# Antibody Fv designs against a bacterial MmcQ/YjbR family DNA-binding protein

The target is a bacterial MmcQ/YjbR family DNA-binding protein: MADADMLRSLALSLEGASEAPHFDRAAFKVRRIFATLAADGLTANFKFAPDEQQFKCEMLPHAFSPVQNAWGRQGWTTAVLSELEEADLRDALETAWRHALPGRRRT

The starting Fv, with heavy (HC) and light (LC) chains each numbered sequentially: VH: QVQLQQSGPRLVRPSQTLSLTCAISGDSVSNDSYAWNWIRQSPSRGLEWLGYTRYDSRWKNDYAVSVKSRITVNPDTSRNQFTLQLNSVTPEDTALYYCARLPFEMYFDYWGQGTLVTVSS VL: QSALTQPASVSGSPGQSITISCTGTSSEVGNLHFVSWYQQHPDKAPKVLLYYDDERPSGVSSRFSGSKSGNTASLTISGLQAEDQADYHCSSVTDKSPAVFGGGTKLTVL

Predicted starting complex, target first:
């Protein structure tokens, strides 16, 4: 099962990733922020495309749910880390990181 | 379009409370995508972040260490505005005060027009 | 004392490129994170030029570019124009503040 230490280790293993503060959370960034970790270490947020968000929330509804604000409507998705296997956490991180790479998306 | 319109007195006596208001149009103070901030600017200190209020399941505040004991930032959802109260002011609080919106990306995207507040007797 | 150090002034001629530095010099700041740059004309509020070190918001000219190496961020303005004459401020995110600002740089276009 996943936890905050596993998330931090896997996130920082992704090419170009670094950690910085974001409000009361830790943020992980390559070009844009792709994931954040709650201060209590129990939940994390990931930036997915809308179809990816929908898929994860449907397939693993106990683990994933959209962030309940405008950020959720933009693809930000909360995961309960204790409800994730390592493989699911790795997939979530890789999916979010891929969207944050240079030249993949423009605003 | 989002606009931030400031109001409040421009002269405050030492030891009194500085109070400023920032009215929001084109968005809501309760929009939980944003934090609502006060920033001031003076020749001696440059730009200085003071604090914010933000709705995130509940109203949350954070304040700069330098003013934390004297500052309050309050939302007013019925009037769609937020306020700055800075207690026990001194001439060192003389500055141009701005309100500003802060999105997820952590840069101030909309600013009020600024209010020059002079603290003197 | 500003926690971020910027040169007090820089100058350039129309068409030239100039660079403004921003260096974290306070132990309270630590490393620079999510550096933003703001342009401020006289009697106006600051306006964002760059965020996330080098990202431009929609509507900001590609003449403005950013970089960060070590604990120094840089704003480069290419093809300098008269309207670029303004004050420029950098900011960094810290664990205690969404923004700690540099002291500002006055750009004069000669």
């Amino acid at each position: 099962m996943a936890d905050a230490d596993m998330l931090r280790s896997l996130a920082l293993s992704l090419e170009g990733a670094s950690e910085a503060p974001h409000f009361d959370r830790a943020a992980f960034k390559v070009r844009r922020i792709f994931a954040t970790l709650a201060a209590d270490g129990l939940t994390a947020n990931f930036k997915f495309a809308p179809d990816e968000q929908q898929f994860k929330c449907e397939m693993l509804p106990h683990a994933f749910s959209p962030v309940q604000n405008a950020w959720g409507r933009q693809g930000w998705t909360t995961a309960v880390l204790s409800e994730l296997e390592e493989a699911d956490l790795r997939d979530a991180l890789e999916t979010a990181w891929r969207h944050a790479l240079p030249g993949r998306r423009r605003t | 379009q989002v606009q931030l319109q400031q109001s409040g007195p421009r002269l405050v006596r030492p030891s009194q409370t500085l109070s400023l208001t920032c009215a929001i149009s084109g968005d809501s103070v309760s929009n939980d995508s944003y934090a609502w901030n006060w920033i001031r600017q003076s020749p001696s200190r440059g730009l200085e972040w003071l604090g914010y209020t933000r709705y995130d399941s509940r109203w949350k505040n954070d304040y700069a260490v330098s003013v934390k004991s004297r500052i309050t930032v309050n939302p007013d959802t019925s009037r769609n505005q937020f306020t700055l109260q800075l207690n026990s002011v001194t001439p060192e609080d003389t500055a141009l005060y701005y309100c500003a919106r802060l999105p997820f990306e952590m840069y101030f995207d909309y600013w009020g027009q600024g209010t020059l507040v002079t603290v003197s007797s | 004392q500003s926690a971020l150090t910027q040169p007090a002034s820089v100058s350039g001629s129309p068409g030239q490129s100039i660079t403004i530095s921003c260096t974290g010099t306070s132990s309270e700041v630590g490393n620079l994170h999510f550096v933003s740059w703001y342009q401020q004309h006289p009697d106006k509020a600051p306006k964002v030029l760059l965020y996330y070190d080098d990202e431009r918001p929609s509507g900001v000219s590609s003449r403005f570019s950013g970089s960060k190496s070590g604990n120094t961020a840089s704003l480069t303005i290419s093809g300098l124009q008269a309207e670029d004459q303004a004050d420029y401020h950098c900011s960094s995110v810290t664990d205690k503040s969404p923004a700690v600002f540099g002291g500002g740089t006055k750009l004069t276009v000669l």

All structures and binding effects described here are computed predictions rather than laboratory measurements.

Step 1. The starting Fv is the template for HC R54M + LC F34A. HC R54 rests against target F23, and LC F34 against target A20, A27, K29 and I33. The variant's predicted affinity decreases. Methionine still reaches F23, but alanine makes no lasting contact, and LC Y52 and LC E55 lose their packing against target K29 and R31, respectively. Removing the ring is the likelier cause, although neither mutation is tested alone.

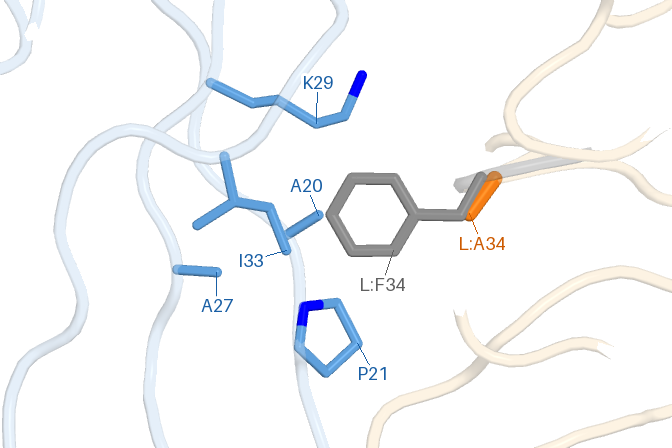
LC F34A beside target A20, P21, A27, K29 and I33, with the old side chain gray, the new one orange and target residues blue. The close-ups each come from a single predicted structure, whose polar contacts are dashed; a bond that most other predictions lack is treated as absent in the text.

Step 2. LC H33L replaces a histidine lying against target A20 and P21. The modelled interaction is roughly preserved, and the template stays unchanged. Leucine touches only A20. Elsewhere, target D24 gains a salt bridge with HC K60 but also comes near the like-charged HC D56, so gains and losses may cancel.

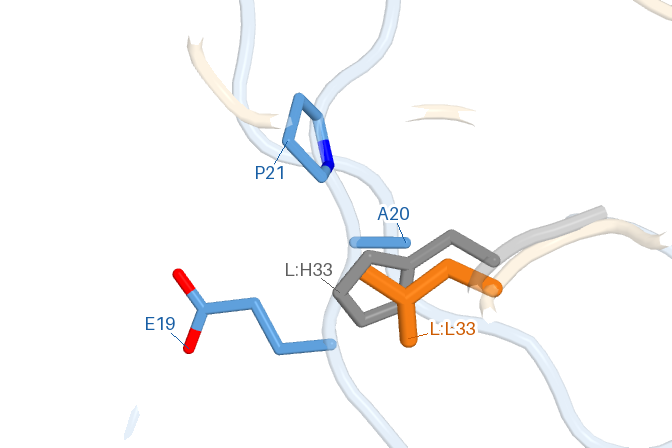
LC H33L with target E19, A20 and P21.

Step 3. In HC F104T + LC E55Q, the original phenylalanine sits among target H22, I33, W71 and W76, with a backbone hydrogen bond to H22. The glutamate forms a salt bridge with target R31. The variant is predicted to bind far worse. No reliable binding pose emerges, plausibly because small, polar threonine cannot replace a ring in this largely aromatic pocket. The lost charge may also matter.

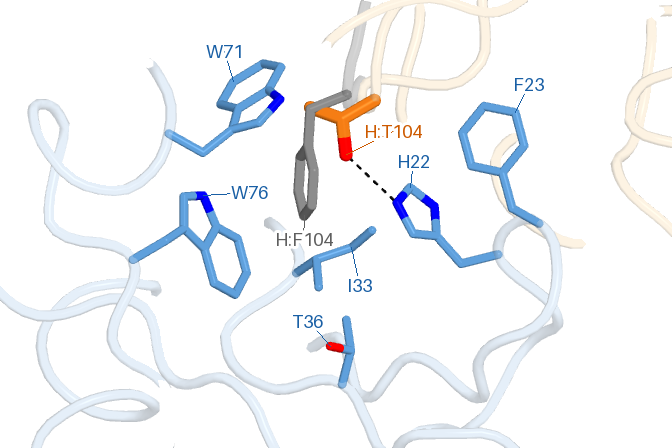
HC F104T with target H22, F23, I33, T36, W71 and W76.

Step 4. HC M106L + LC E55F changes a methionine touching target H22 and F23, and the glutamate paired with target R31. The pair seems to help predicted binding and becomes the template. Leucine keeps the methionine's partners, while phenylalanine lies along target R31 and R32. HC K60 pairs with target D24, although target K29 loses LC Y52 and comes near the like-charged LC K68. Aromatic packing against the arginines, or the less flexible leucine, may supply the gain.

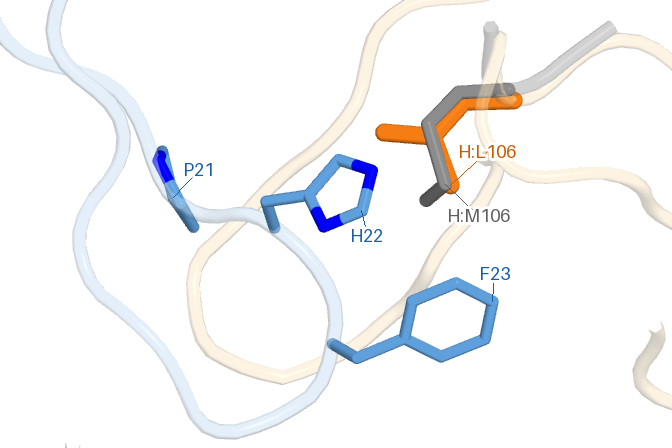
HC M106L with target P21, H22 and F23.

Step 5. LC H33Y alters the histidine on target A20 and P21. Computed affinity increases, and the mutation joins the template. Tyrosine keeps both partners, while LC Y52 loses contact with target R32. A larger aromatic face probably covers the alanine and proline better; the leucine in step 2 does not reach the proline.

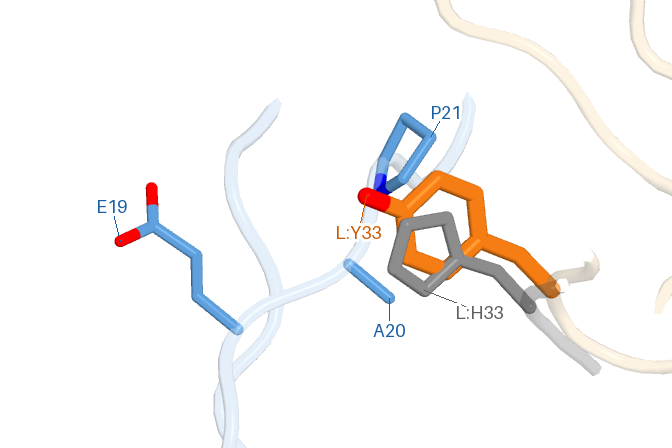
LC H33Y with target E19, A20 and P21.

Step 6. HC S33M + LC T94W replaces a serine touching target W71 and a threonine that only grazes target P21. The modelled interaction is weakened. Methionine adds contact with target A70, while tryptophan finds no consistent partner. Either larger side chain may strain its loop, but the contacts do not explain the loss.

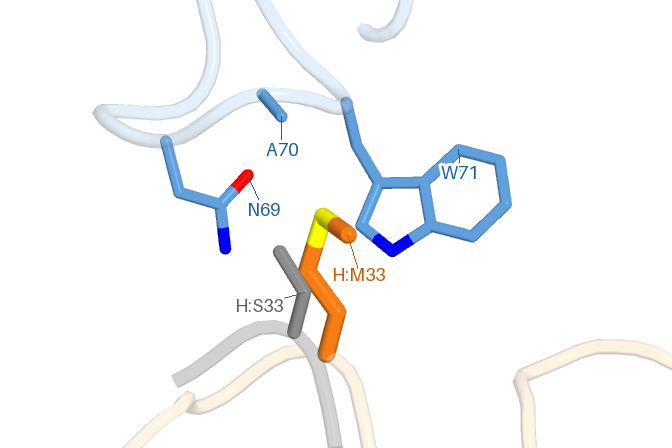
HC S33M with target N69, A70 and W71.

Step 7. HC F104V + LC F55E exchanges the ring among target H22, I33, W71 and W76 for valine, and returns the ring on target R31 and R32 to glutamate. The variant is expected to bind far worse. The complex cannot be modelled with confidence. Valine is probably too short for the pocket, and the reversion may undo part of step 4's gain.

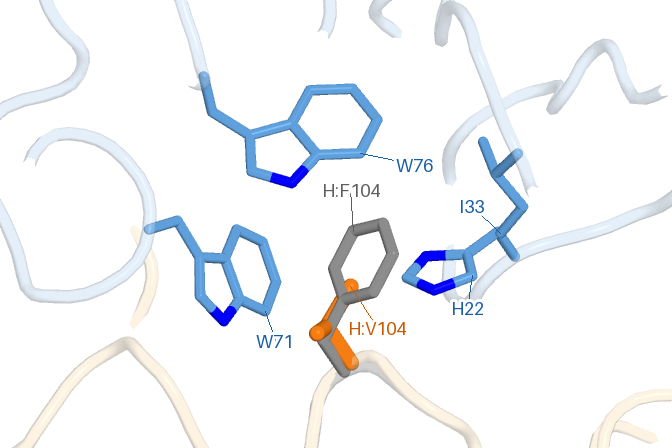
HC F104V with target H22, I33, W71 and W76.

Step 8. HC F104Y adds a hydroxyl to the ring contacting target H22, I33, W71 and W76. This seems to hurt predicted binding severely. Tyrosine retains those partners and the backbone hydrogen bond, so the contacts offer no explanation. The pocket may lack room, or a polar partner, for the hydroxyl.

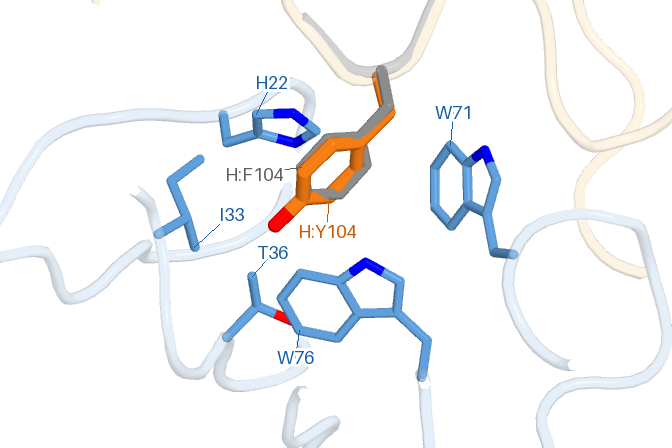
HC F104Y with target H22, I33, T36, W71 and W76.

Step 9. HC L102I + LC Y33Q changes a leucine against target F23 and the tyrosine covering target A20 and P21. Predicted affinity decreases. Isoleucine still meets F23 and LC Y52 picks up target R32 and I33, but glutamine holds only A20. Losing the ring over the proline is a plausible cause, though isoleucine's different branching could contribute.

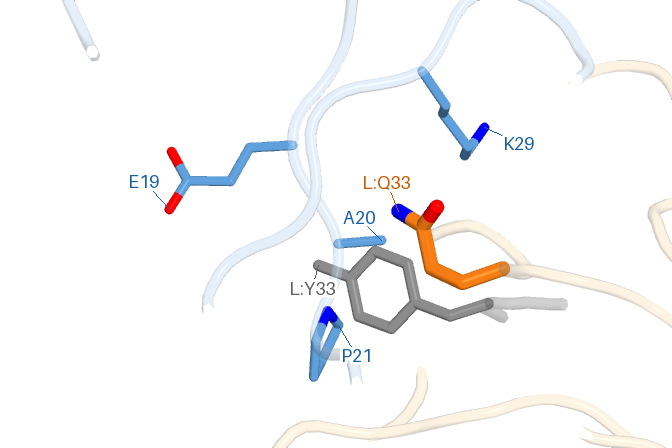
LC Y33Q with target E19, A20, P21 and K29.

Step 10. HC R54M + LC D95Y replaces the arginine on target F23 and an aspartate at the fringe of target P21. The computed interaction is weakened. Tyrosine settles against P21 and hydrogen-bonds to target E19, but methionine has no stable contact. HC D32 loses its hydrogen bond to target N69, and HC S33 leaves target W71. These losses appear to outweigh both the new contacts and the separation of HC D56 from target D24.

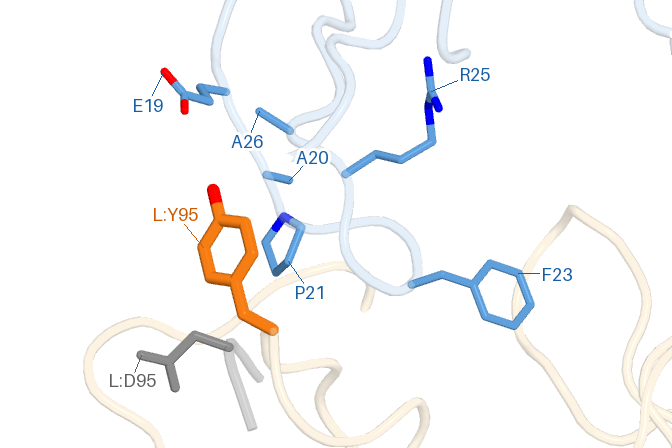
LC D95Y with target E19, A20, P21, F23, R25 and A26.

Step 11. HC F104L + LC V93M alters the phenylalanine among target H22, I33, W71 and W76, and a valine against target P21. The variant is predicted to bind far worse. It has no dependable pose to inspect. Hydrophobicity without a flat ring may be insufficient in the pocket, though the methionine's share is unknown.

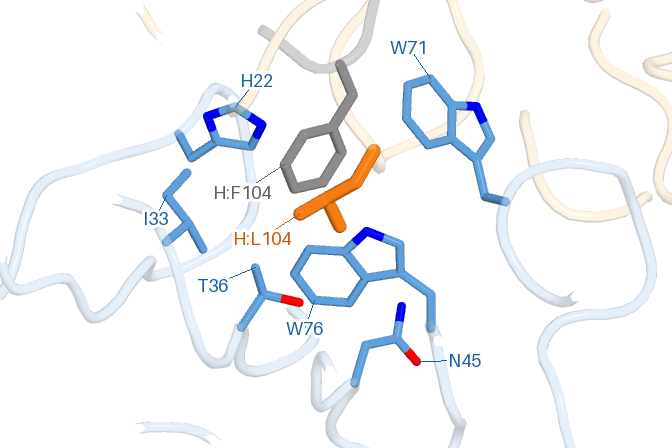
HC F104L with target H22, I33, T36, N45, W71 and W76.

Step 12. HC S33L + LC T94H changes the serine on target W71 and the threonine skimming target P21. The pair seems to hurt modelled binding greatly. Leucine adds target A70, while histidine stays marginal. LC Y52 gains target R32 and I33, and LC D53 forms a salt bridge with target K29. These added contacts leave the loss unexplained; as in step 6, one or both sites may tolerate bulk poorly.

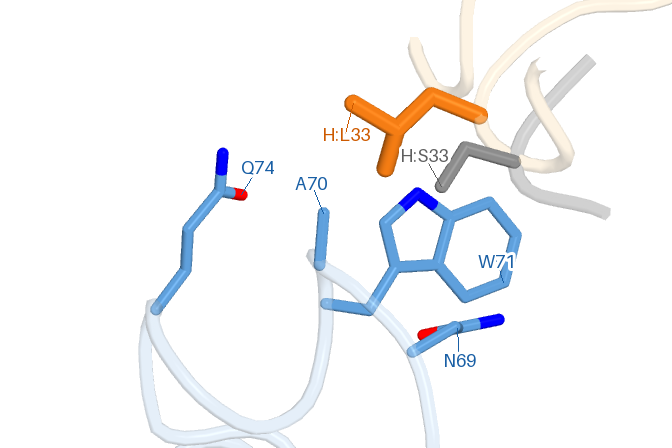
HC S33L with target N69, A70, W71 and Q74.

Step 13. LC Y33R + LC F34W replaces the tyrosine on target A20 and P21 and the phenylalanine on target A20, K29 and I33. Computed affinity decreases. Tryptophan additionally reaches target H22 and A27 and hydrogen-bonds to the target R31 backbone, and LC Y52 gains target R32. Arginine, however, loses P21. Uncovering the proline or crowding the site may cost more than the new contacts return.

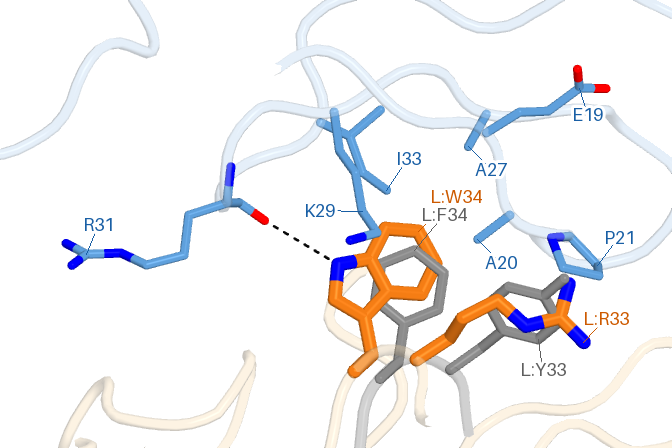
LC Y33R + LC F34W with target E19, A20, P21, A27, K29, R31 and I33.

Step 14. HC L102N + LC Y33N puts asparagine in place of the leucine on target F23 and the tyrosine on target A20 and P21. The predicted interaction is greatly weakened. The Fv's placement becomes uncertain. Short polar amides are probably a poor match for these nonpolar surfaces, though their separate effects are unknown.

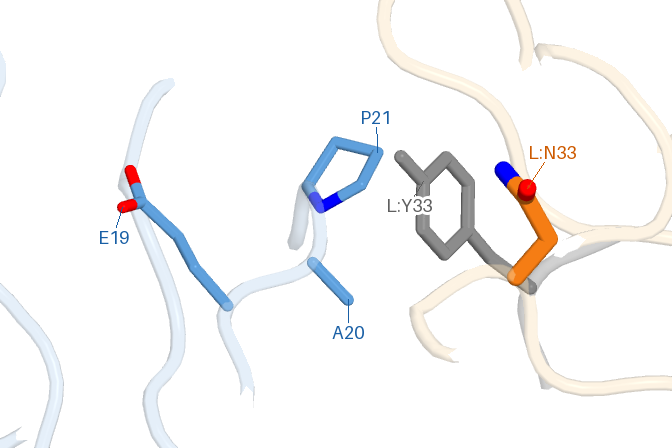
LC Y33N, overlaid on the template's pose, with target E19, A20 and P21.

Step 15. LC E28D + LC A99S changes residues in CDR-L1 and CDR-L3, neither in sustained contact with the target. The variant is predicted to bind better and becomes the template. The new residues also stay off the target, while LC Y52 regains target R32. That contact appears in poorer variants too, so it does not explain the gain. An indirect effect on loop shape is possible.

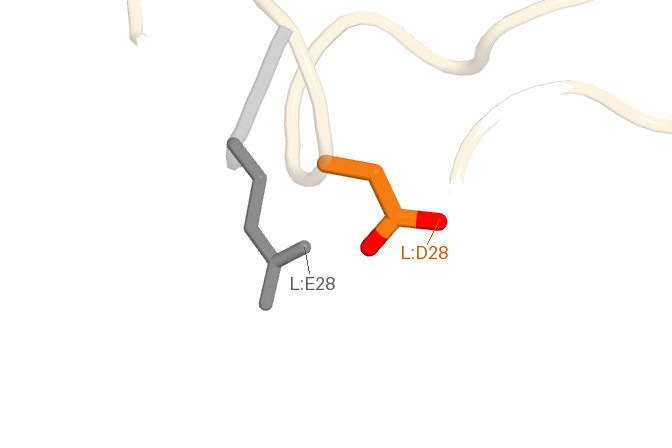
LC E28D, with no target residue near enough to draw.

Step 16. LC F34N + LC V93I replaces the phenylalanine on target A20, K29 and I33 and the valine on target P21. This seems to hurt predicted binding severely. No trustworthy pose results. As in step 1, loss of the ring is the likelier cause, although the larger isoleucine may also fit poorly.

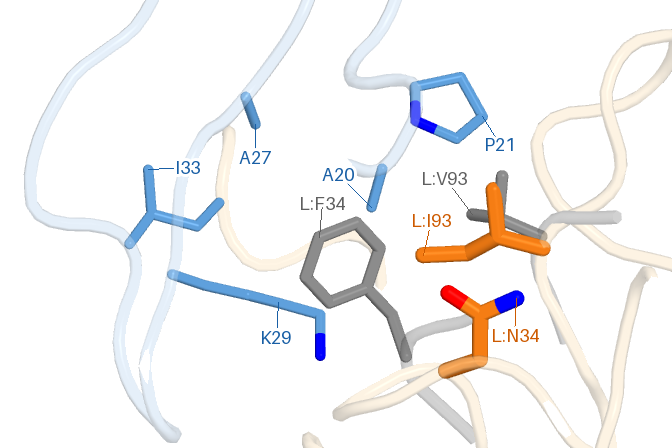
LC F34N + LC V93I, overlaid on the template's pose, with target A20, P21, A27, K29 and I33.

Step 17. HC F104M substitutes a flexible chain for the ring among target H22, I33, W71 and W76. Predicted affinity decreases sharply. Methionine keeps the backbone hydrogen bond and still touches H22 and the tryptophans, but loses I33. Together with the other substitutions here, this suggests a pocket closely matched to phenylalanine.

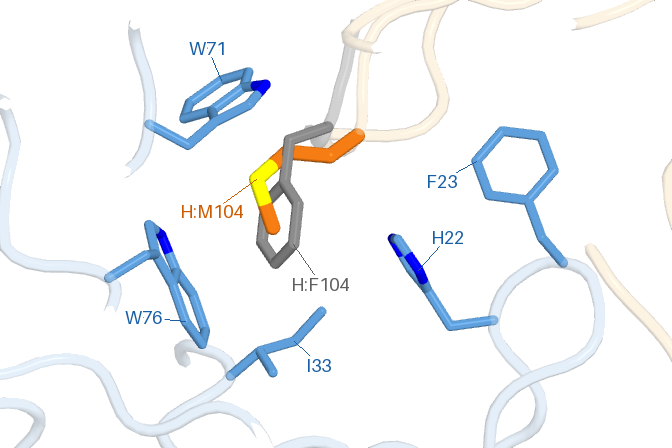
HC F104M with target H22, F23, I33, W71 and W76.

The best design is the template from step 15, carrying HC M106L + LC E28D + LC H33Y + LC E55F + LC A99S. It is predicted to bind far better than the starting Fv, and its interface is modelled with confidence.

Its sequence is: VH: QVQLQQSGPRLVRPSQTLSLTCAISGDSVSNDSYAWNWIRQSPSRGLEWLGYTRYDSRWKNDYAVSVKSRITVNPDTSRNQFTLQLNSVTPEDTALYYCARLPFELYFDYWGQGTLVTVSS VL: QSALTQPASVSGSPGQSITISCTGTSSDVGNLYFVSWYQQHPDKAPKVLLYYDDFRPSGVSSRFSGSKSGNTASLTISGLQAEDQADYHCSSVTDKSPSVFGGGTKLTVL

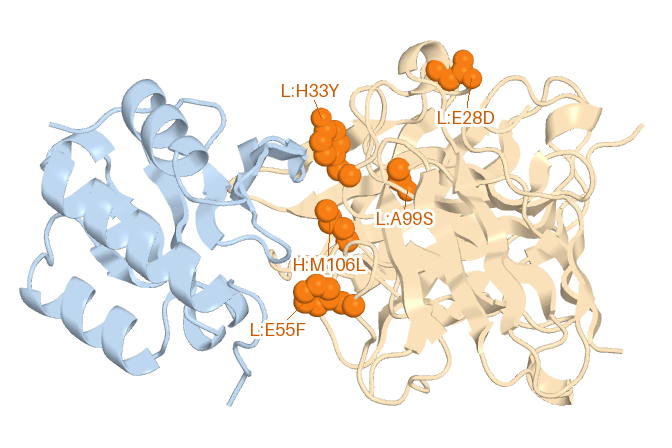
The final complex, with the target pale blue, the binder pale orange and side chains that differ from the start as orange spheres.

The predictions favor, above all, phenylalanine at HC 104, set among target H22, I33, W71 and W76. Every variant replacing it fares far worse, including tyrosine and methionine on their own. They also favor nonpolar packing around target F23, supplied by leucines at HC 102 and HC 106 alongside HC A35, HC Y52 and the side chain of HC R54.

On the light chain, the predictions favor aromatic rings: tyrosine at LC 33 over target A20 and P21, phenylalanine at LC 34 against target A20, K29 and I33, and phenylalanine at LC 55 along target R31 and R32. Only the tyrosine's benefit is isolated. The final model's polar contacts include HC D32 with target N69, HC K60 with target D24 and LC D54 with target R31, none probed directly.

On the evidence of paired mutations, the predictions disfavor short polar replacements for the packing residues, methionine at HC 54, and extra bulk at HC 33, LC 93 and LC 94. Several variants gain contacts yet lose predicted affinity, so the fit of each side chain appears to matter more than how much of the target it reaches.